User: The target is an acyl-CoA thioesterase from Alphaproteobacteria. Where does this 74-residue minibinder sit on it?

Target sequence: MSYSRDIQIEFNHCDPAGIVFFPRYFEMVNSVVENFFADVLRHPFARITIEEGCGVPTVRLQVTFTAPSRLGETVRFTLEVEGVGCSSADFRIIAARDGETRLECAQRIVWVGPDGRAQAWPAPLKARLTEQIRSTP

Starting binder: SPLSREEVKEAFRKEVEKMKAEGELTMSVEEAMEIFERILDSYESGNLELTAKEIYFLELVFVKRGLKIPFFRQ

Predicted starting complex, target first:
Amino acid sequence: MSYSRDIQIEFNHCDPAGIVFFPRYFEMVNSVVENFFADVLRHPFARITIEEGCGVPTVRLQVTFTAPSRLGETVRFTLEVEGVGCSSADFRIIAARDGETRLECAQRIVWVGPDGRAQAWPAPLKARLTEQIRSTP
Amino acid sequence: SPLSREEVKEAFRKEVEKMKAEGELTMSVEEAMEIFERILDSYESGNLELTAKEIYFLELVFVKRGLKIPFFRQ
């Protein structure tokens, strides 16, 4: 199962030529992950950070930029869970429009407790993450 | 016309110096500039692979502070 969000490319994302300045994609990717936790995992970032004092920092990120995105476009970001470890999860996120890939991202996050150290996922949350793992043929 | 790499670097330095003065940067300006240059080099190669420290730095500067590179400040 995959999770998608459509994001409109706005003036504040772009350089003077109307092309997305690449660091603005990280804001968009973070938004997709945050909303995935809220919408699919039913465990929003506000609960994680404010109520529980925990976090899900990114510890690895690899991005391939394949084509530019332009002011006024709506680009679909699709997140797939590739794997779930004891304290980690691996996501693949692809931004595309009209069949054209704009970027491809491999991201690893880690669950950290209130002391900032990696620890095991809470069991209900790990179960929901595991249910989302992309099926292989 | 688009800013040169040197113009982008100079604009970035000014913002980092401001962050340092405001107490929001815990590393030296020189360290921040080195990280930024490595990120630019990686981006220009078409493949961006970042360490945890570099991810944290990018999120702090460009996402949480919302630094808009100089093409929006001209």

Advisor: The site spans a target strand from Val59 to Phe65, a helical patch including Phe22 and Phe26, and nearby loops. All structures and outcomes here come from computation, not from laboratory measurement. Each mutant is made from and compared with the reference, the best design so far. Residues are the binder's unless assigned to the target.

User: What does Leu40Val/Leu48Tyr do?

Advisor: Predicted affinity falls, and the mutant has no reliable pose. Leu40 only grazes target Phe22, but Leu48, on the binder's strand, packs against target Phe26 and Phe65 and pairs its backbone with target Val63. Tyrosine may crowd that spot, though the substitutions are not separated.

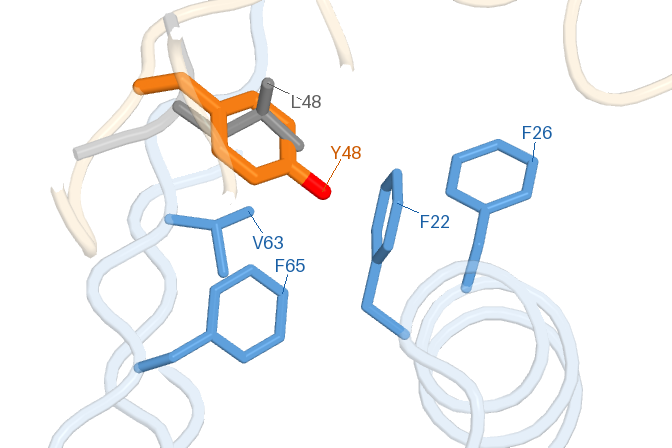
Leu48Tyr near target Phe22, Phe26, Val63 and Phe65, with the old side chain gray, the new orange and target residues blue. Throughout, dashed lines are the polar contacts of just the one model drawn; the description keeps to bonds found in a majority of the models.

User: And Phe62Glu/Ile69Phe?

Advisor: It ranks worse and cannot be placed confidently. In the reference, Phe62 in helix 3 lies against target Phe21 and Pro23, and loop residue Ile69 also meets target Phe21. Putting a carboxylate on this nonpolar patch is the likely cost.

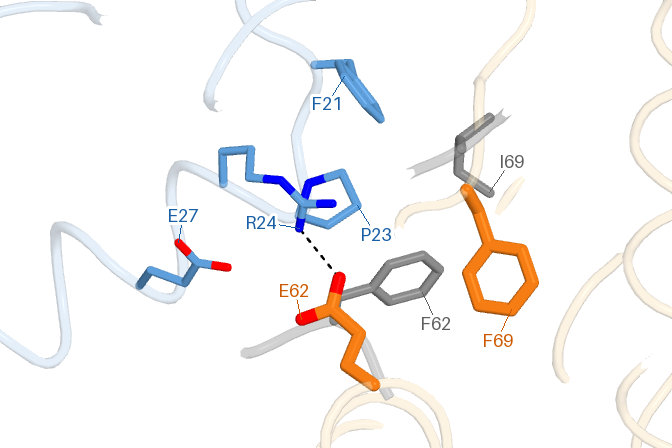
Phe62Glu/Ile69Phe with target Phe21, Pro23, Arg24 and Glu27.

User: What about Asn47Glu/Ala52Leu?

Advisor: The ranking is about the same. Strand residue Asn47 hydrogen-bonds to target Thr64, which glutamate only skims, while position 52 touches target Val59 as either alanine or leucine. That hydrogen bond appears dispensable.

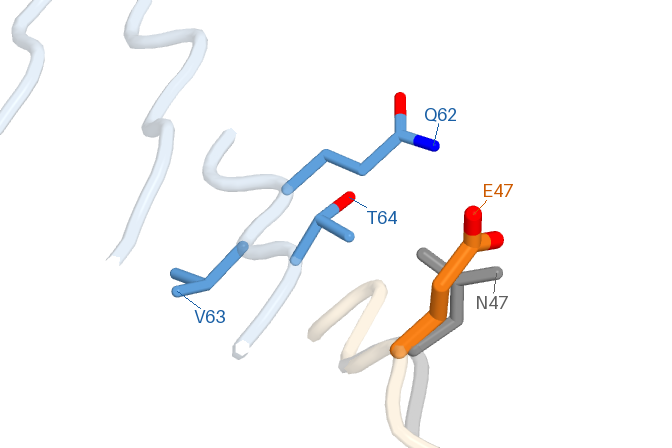
Asn47Glu beside target Gln62, Val63 and Thr64.

User: How does Leu50Tyr/Glu59Leu fare?

Advisor: It ranks worse, with no dependable pose. Leu50 pairs its backbone with target Leu61, and Glu59 in helix 3 brushes target Asn30 and Thr58. A bulky tyrosine could disturb strand pairing, but the leucine may also contribute.

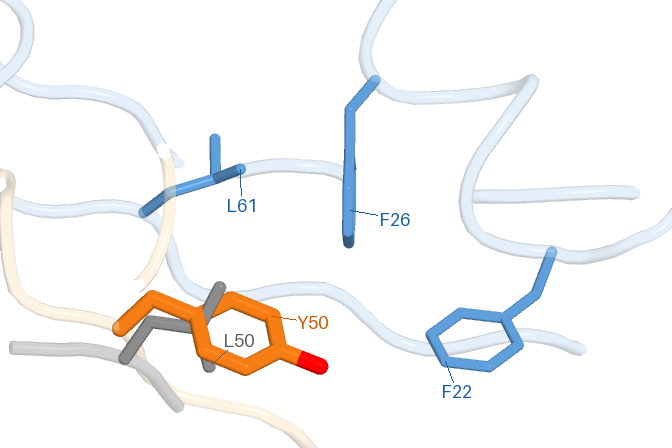
Leu50Tyr with target Phe22, Phe26 and Leu61.

User: And Glu24Lys/Glu54Met/Lys68Arg?

Advisor: Predicted affinity holds roughly level. Positions 24 and 54 stay off the target. Loop residue Lys68 touches target Asn12 but sits near the like charge of target Arg24, whereas arginine keeps no lasting contact. Asn47 also loses its bond to target Thr64, again without evident cost.

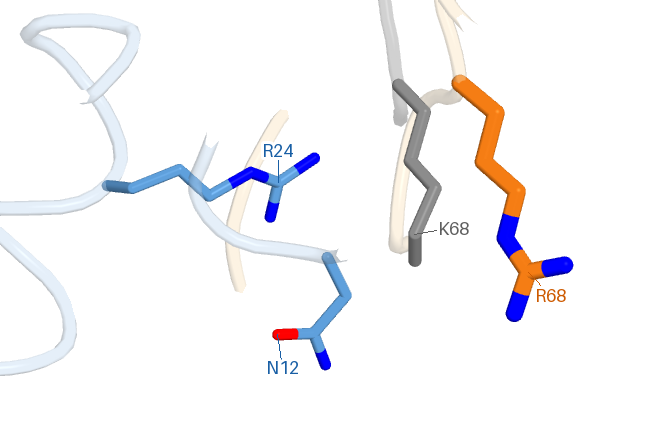
Lys68Arg near target Asn12 and Arg24.

User: What happens with Leu58Tyr/Phe72Ile?

Advisor: The ranking hardly moves. In helix 3, Tyr58 keeps leucine's contact with target Phe26, adds target Phe22 and Pro23, and hydrogen-bonds to that Phe22's backbone. Other hydrogen bonds appear too, but Ile72 gives up phenylalanine's packing with target Cys14 and Asp15, and Ile69 leaves target Phe21. Gains and losses may cancel.

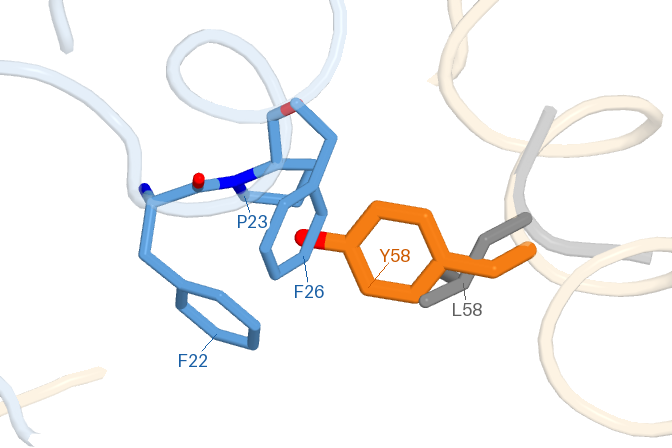
Leu58Tyr with target Phe22, Pro23 and Phe26.

User: And Lys53Asp/Leu60Glu/Ile69Phe?

Advisor: Predicted affinity is essentially unchanged. Positions 53 and 60 in helix 3 do not engage the target, and Phe69 meets target Phe21 as isoleucine does. This tolerance points toward Phe62Glu as the trouble in the earlier pair.

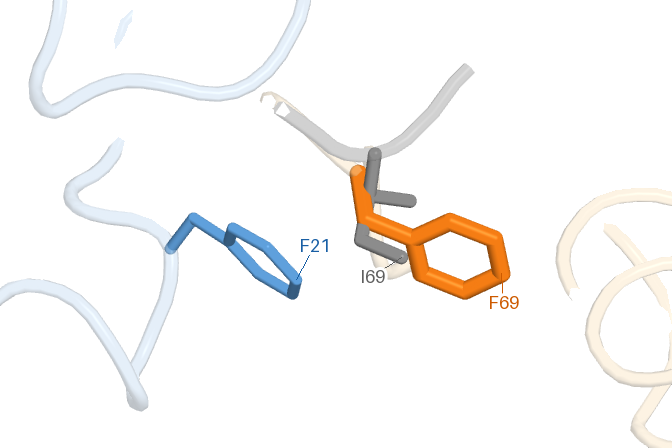
Ile69Phe beside target Phe21.

User: What about Leu48Ser/Ile55Asp/Lys68Leu?

Advisor: This mutant ranks worse, and its placement is uncertain. Serine removes most of the side chain that meets target Phe26 and Phe65. Aspartate puts a charge where Ile55, in helix 3, rests against target Thr58, Arg60 and Leu61. Lost hydrophobic packing is a plausible cause, though Lys68Leu cannot be excluded.

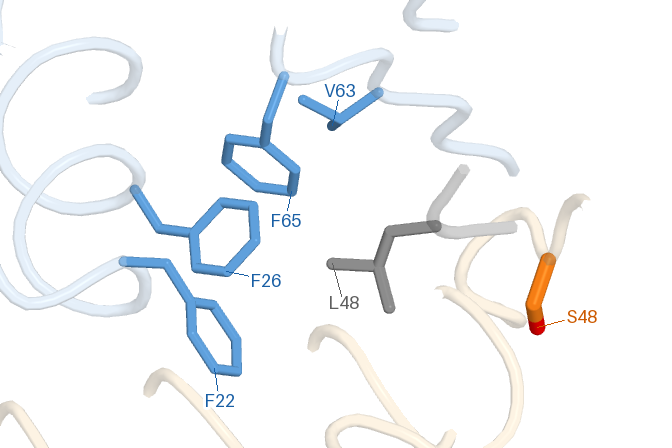
Leu48Ser, overlaid on the reference pose, with target Phe22, Phe26, Val63 and Phe65.

User: And Gly46Glu/Glu59Leu?

Advisor: Predicted affinity falls, with no trustworthy pose. Gly46, just before the binder's strand, makes a backbone hydrogen bond with target Phe65 and may need glycine's flexibility to do so. However, both mutants carrying Glu59Leu rank worse, so either substitution could be responsible.

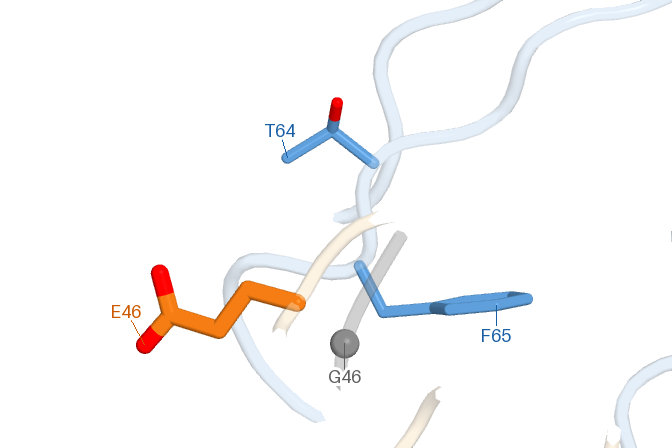
Gly46Glu near target Thr64 and Phe65.

User: What does Phe57Leu/Ile69Met do?

Advisor: Predicted affinity rises, and this mutant replaces the starting design as the reference. Position 57 in helix 3 stays off the target, and Met69 keeps the contact with target Phe21. Elsewhere, Phe71 leaves target Asp15, Leu3 reaches target Pro16, and the backbones of Ala52 and Phe62 hydrogen-bond to target Val59 and Arg24, respectively. The pair may help helix 3 settle.

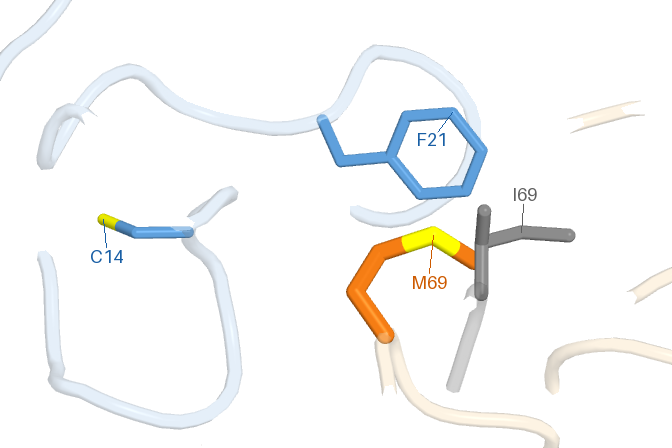
Ile69Met with target Cys14 and Phe21.

User: And Val63Ile/Phe71Leu?

Advisor: It ranks better, so both substitutions carry forward. Val63 in helix 3 scarcely reaches target Glu27, while the larger isoleucine packs against target Phe26 and Glu27. Loop position 71 loses its contact with target Pro16, and Lys68 gains one with target Arg24. Fuller packing along the helix may outweigh the loss.

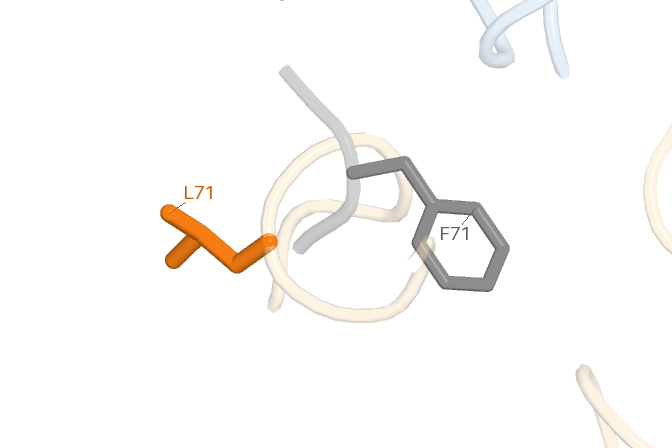
Phe71Leu, with the old binder overlaid on the new pose.

User: How does Tyr43Ser/Ile63Leu/Leu67Phe fare?

Advisor: Predicted affinity falls sharply. Tyr43 in helix 2 packs against target Phe22 and Phe65, which serine hardly reaches, and Leu3, Val8 and Leu40 lose contacts too. Leu63 retains isoleucine's partners, and Phe67 adds a backbone hydrogen bond to target Arg24, so the missing tyrosine ring is the likeliest cause.

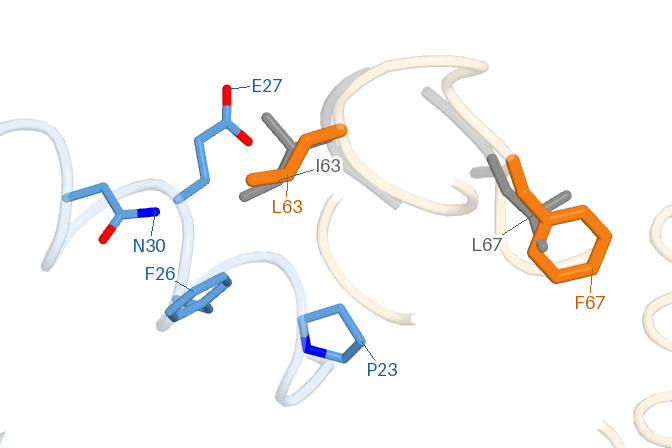
Ile63Leu/Leu67Phe with target Pro23, Phe26, Glu27 and Asn30.

User: And Tyr43Arg/Ile55Glu?

Advisor: It ranks far worse, and no convincing pose emerges. Charged residues replace both the ring against target Phe22 and Phe65 and the aliphatic side chain against target Thr58, Arg60 and Leu61. Burying charges there is probably costly, though their shares are unknown.

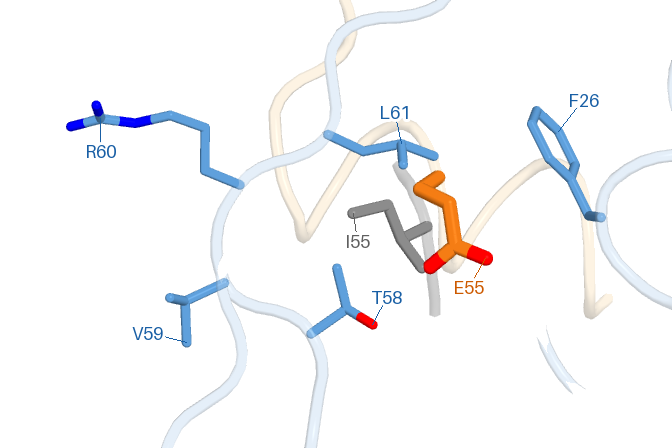
Ile55Glu near target Phe26, Thr58, Val59, Arg60 and Leu61.

User: What about Leu3Glu/Glu49Tyr/Glu59Ser?

Advisor: Predicted affinity falls. Strand position 49 touches target Gln62 with either side chain. Glu3, near the N-terminus, loses leucine's packing with target Pro16, and Ser59 lacks the hydrogen bond that Glu59 makes to target Asn30 in this reference. Lys68 also leaves target Arg24. These losses may add up, but none is isolated.

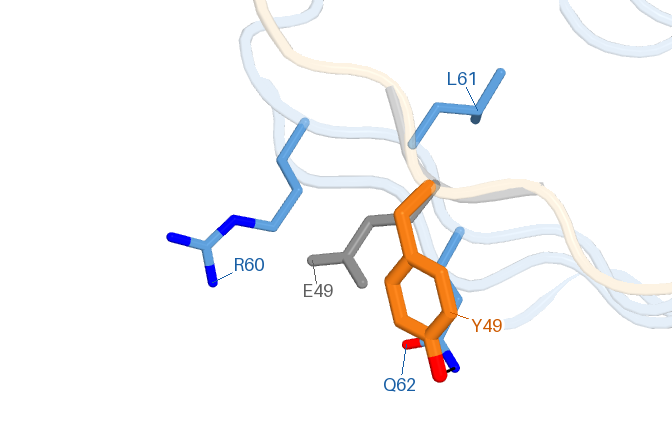
Glu49Tyr beside target Arg60, Leu61 and Gln62.

User: And Lys18Ala/Ser42Gly/Ile55Leu?

Advisor: This one ranks better and becomes the reference. Positions 18 and 42, in helices 1 and 2, have no stable target contact. Leu55 keeps target Thr58 but trades target Arg60 and Leu61 for target Phe26, which Ile63 releases. Leucine's different branching may fit better, although the other substitutions could act through the fold.

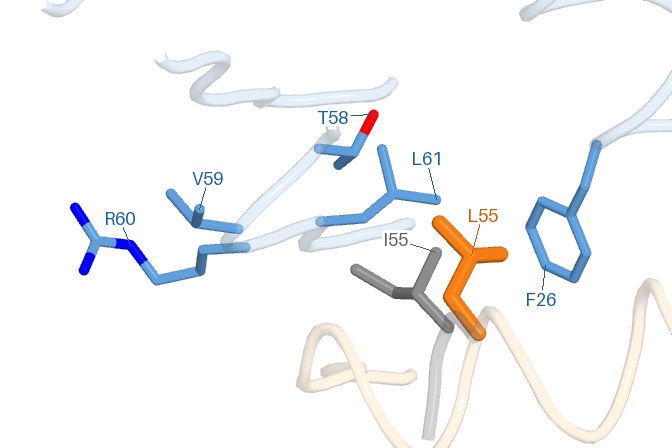
Ile55Leu with target Phe26, Thr58, Val59, Arg60 and Leu61.

User: What happens with Thr51Tyr/Lys68Asn?

Advisor: It ranks worse. On the strand, Thr51 grazes target Val59, whereas tyrosine packs against target Arg60. Position 68 makes only glancing contacts either way. Meanwhile Pro2, Leu3 and Val8 lose target Ala17, Pro16 and Phe21. The local contacts do not explain the decline.

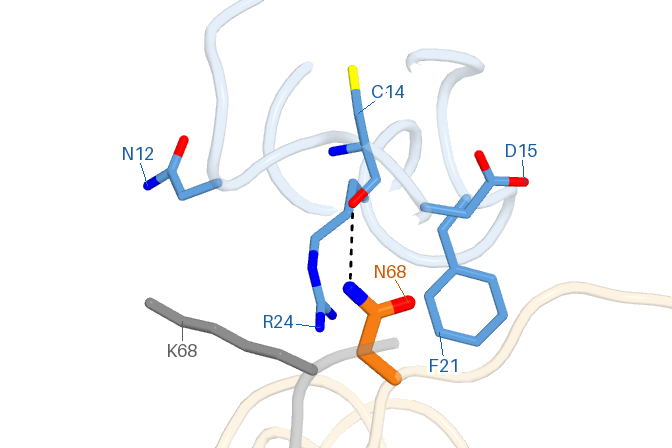
Lys68Asn among target Asn12, Cys14, Asp15, Phe21 and Arg24.

User: And Val8Ala/Glu59Asp/Phe72Lys?

Advisor: Predicted affinity rises, and all three are kept. Yet Ala8 in helix 1 loses valine's contact with target Phe21, Asp59 loses the bond to target Asn30, and position 72 has no steady partner before or after. The benefit seems indirect: Leu55 gains target Leu61, Ile63 gains target Arg24, and Lys68 hydrogen-bonds to the backbone of target Cys14. Pro2 and Leu3 detach here too, so their contacts appear inessential.

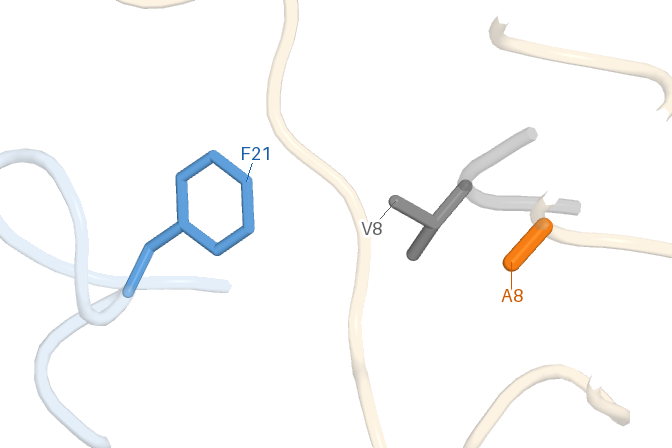
Val8Ala near target Phe21.

User: Which design is best overall?

Advisor: That last mutant, which ranks far better than the start. It carries Val8Ala/Lys18Ala/Ser42Gly/Ile55Leu/Phe57Leu/Glu59Asp/Val63Ile/Ile69Met/Phe71Leu/Phe72Lys.

Final binder: SPLSREEAKEAFRKEVEAMKAEGELTMSVEEAMEIFERILDGYESGNLELTAKELYLLDLVFIKRGLKMPLKRQ

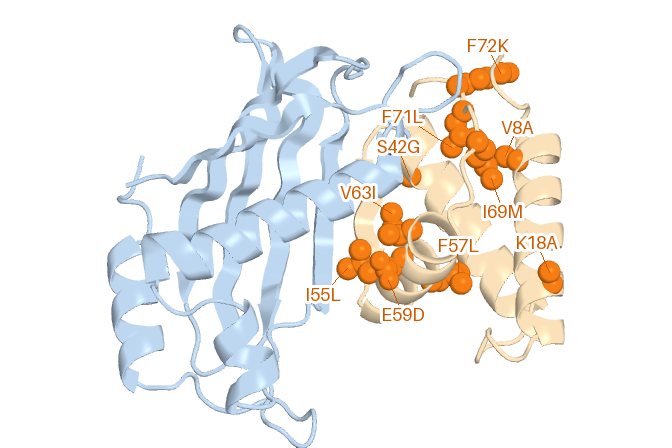
The final complex, with the target pale blue, the binder pale orange and side chains that differ from the start as orange spheres.

User: What does this target want from a binder?

Advisor: The predictions favor backbone pairing along the target's strand, with hydrophobic packing beside it. Gly46, Leu48, Leu50 and Ala52 bond to target Phe65, Val63, Leu61 and Val59, respectively. Ile39, Tyr43 and leucines 48, 50 and 58 together cover target Phe22, Phe26 and Phe65, while Phe62, Met69 and, in the final model, Leu71 meet target Phe21. At the rim, Lys68 bonds to target Cys14, and Arg73 forms a salt bridge with target Asp15.

The favored designs keep aromatic rings at 43 and 62, glycine at 46, leucine at 48, 50 and 55, and nonpolar side chains at 63 and 69. The predictions argue against charges at 43, 55 or 62, serine at 43 or 48, tyrosine at 48 or 50, and possibly leucine at 59. Because the substitutions come in groups, each preference remains an inference.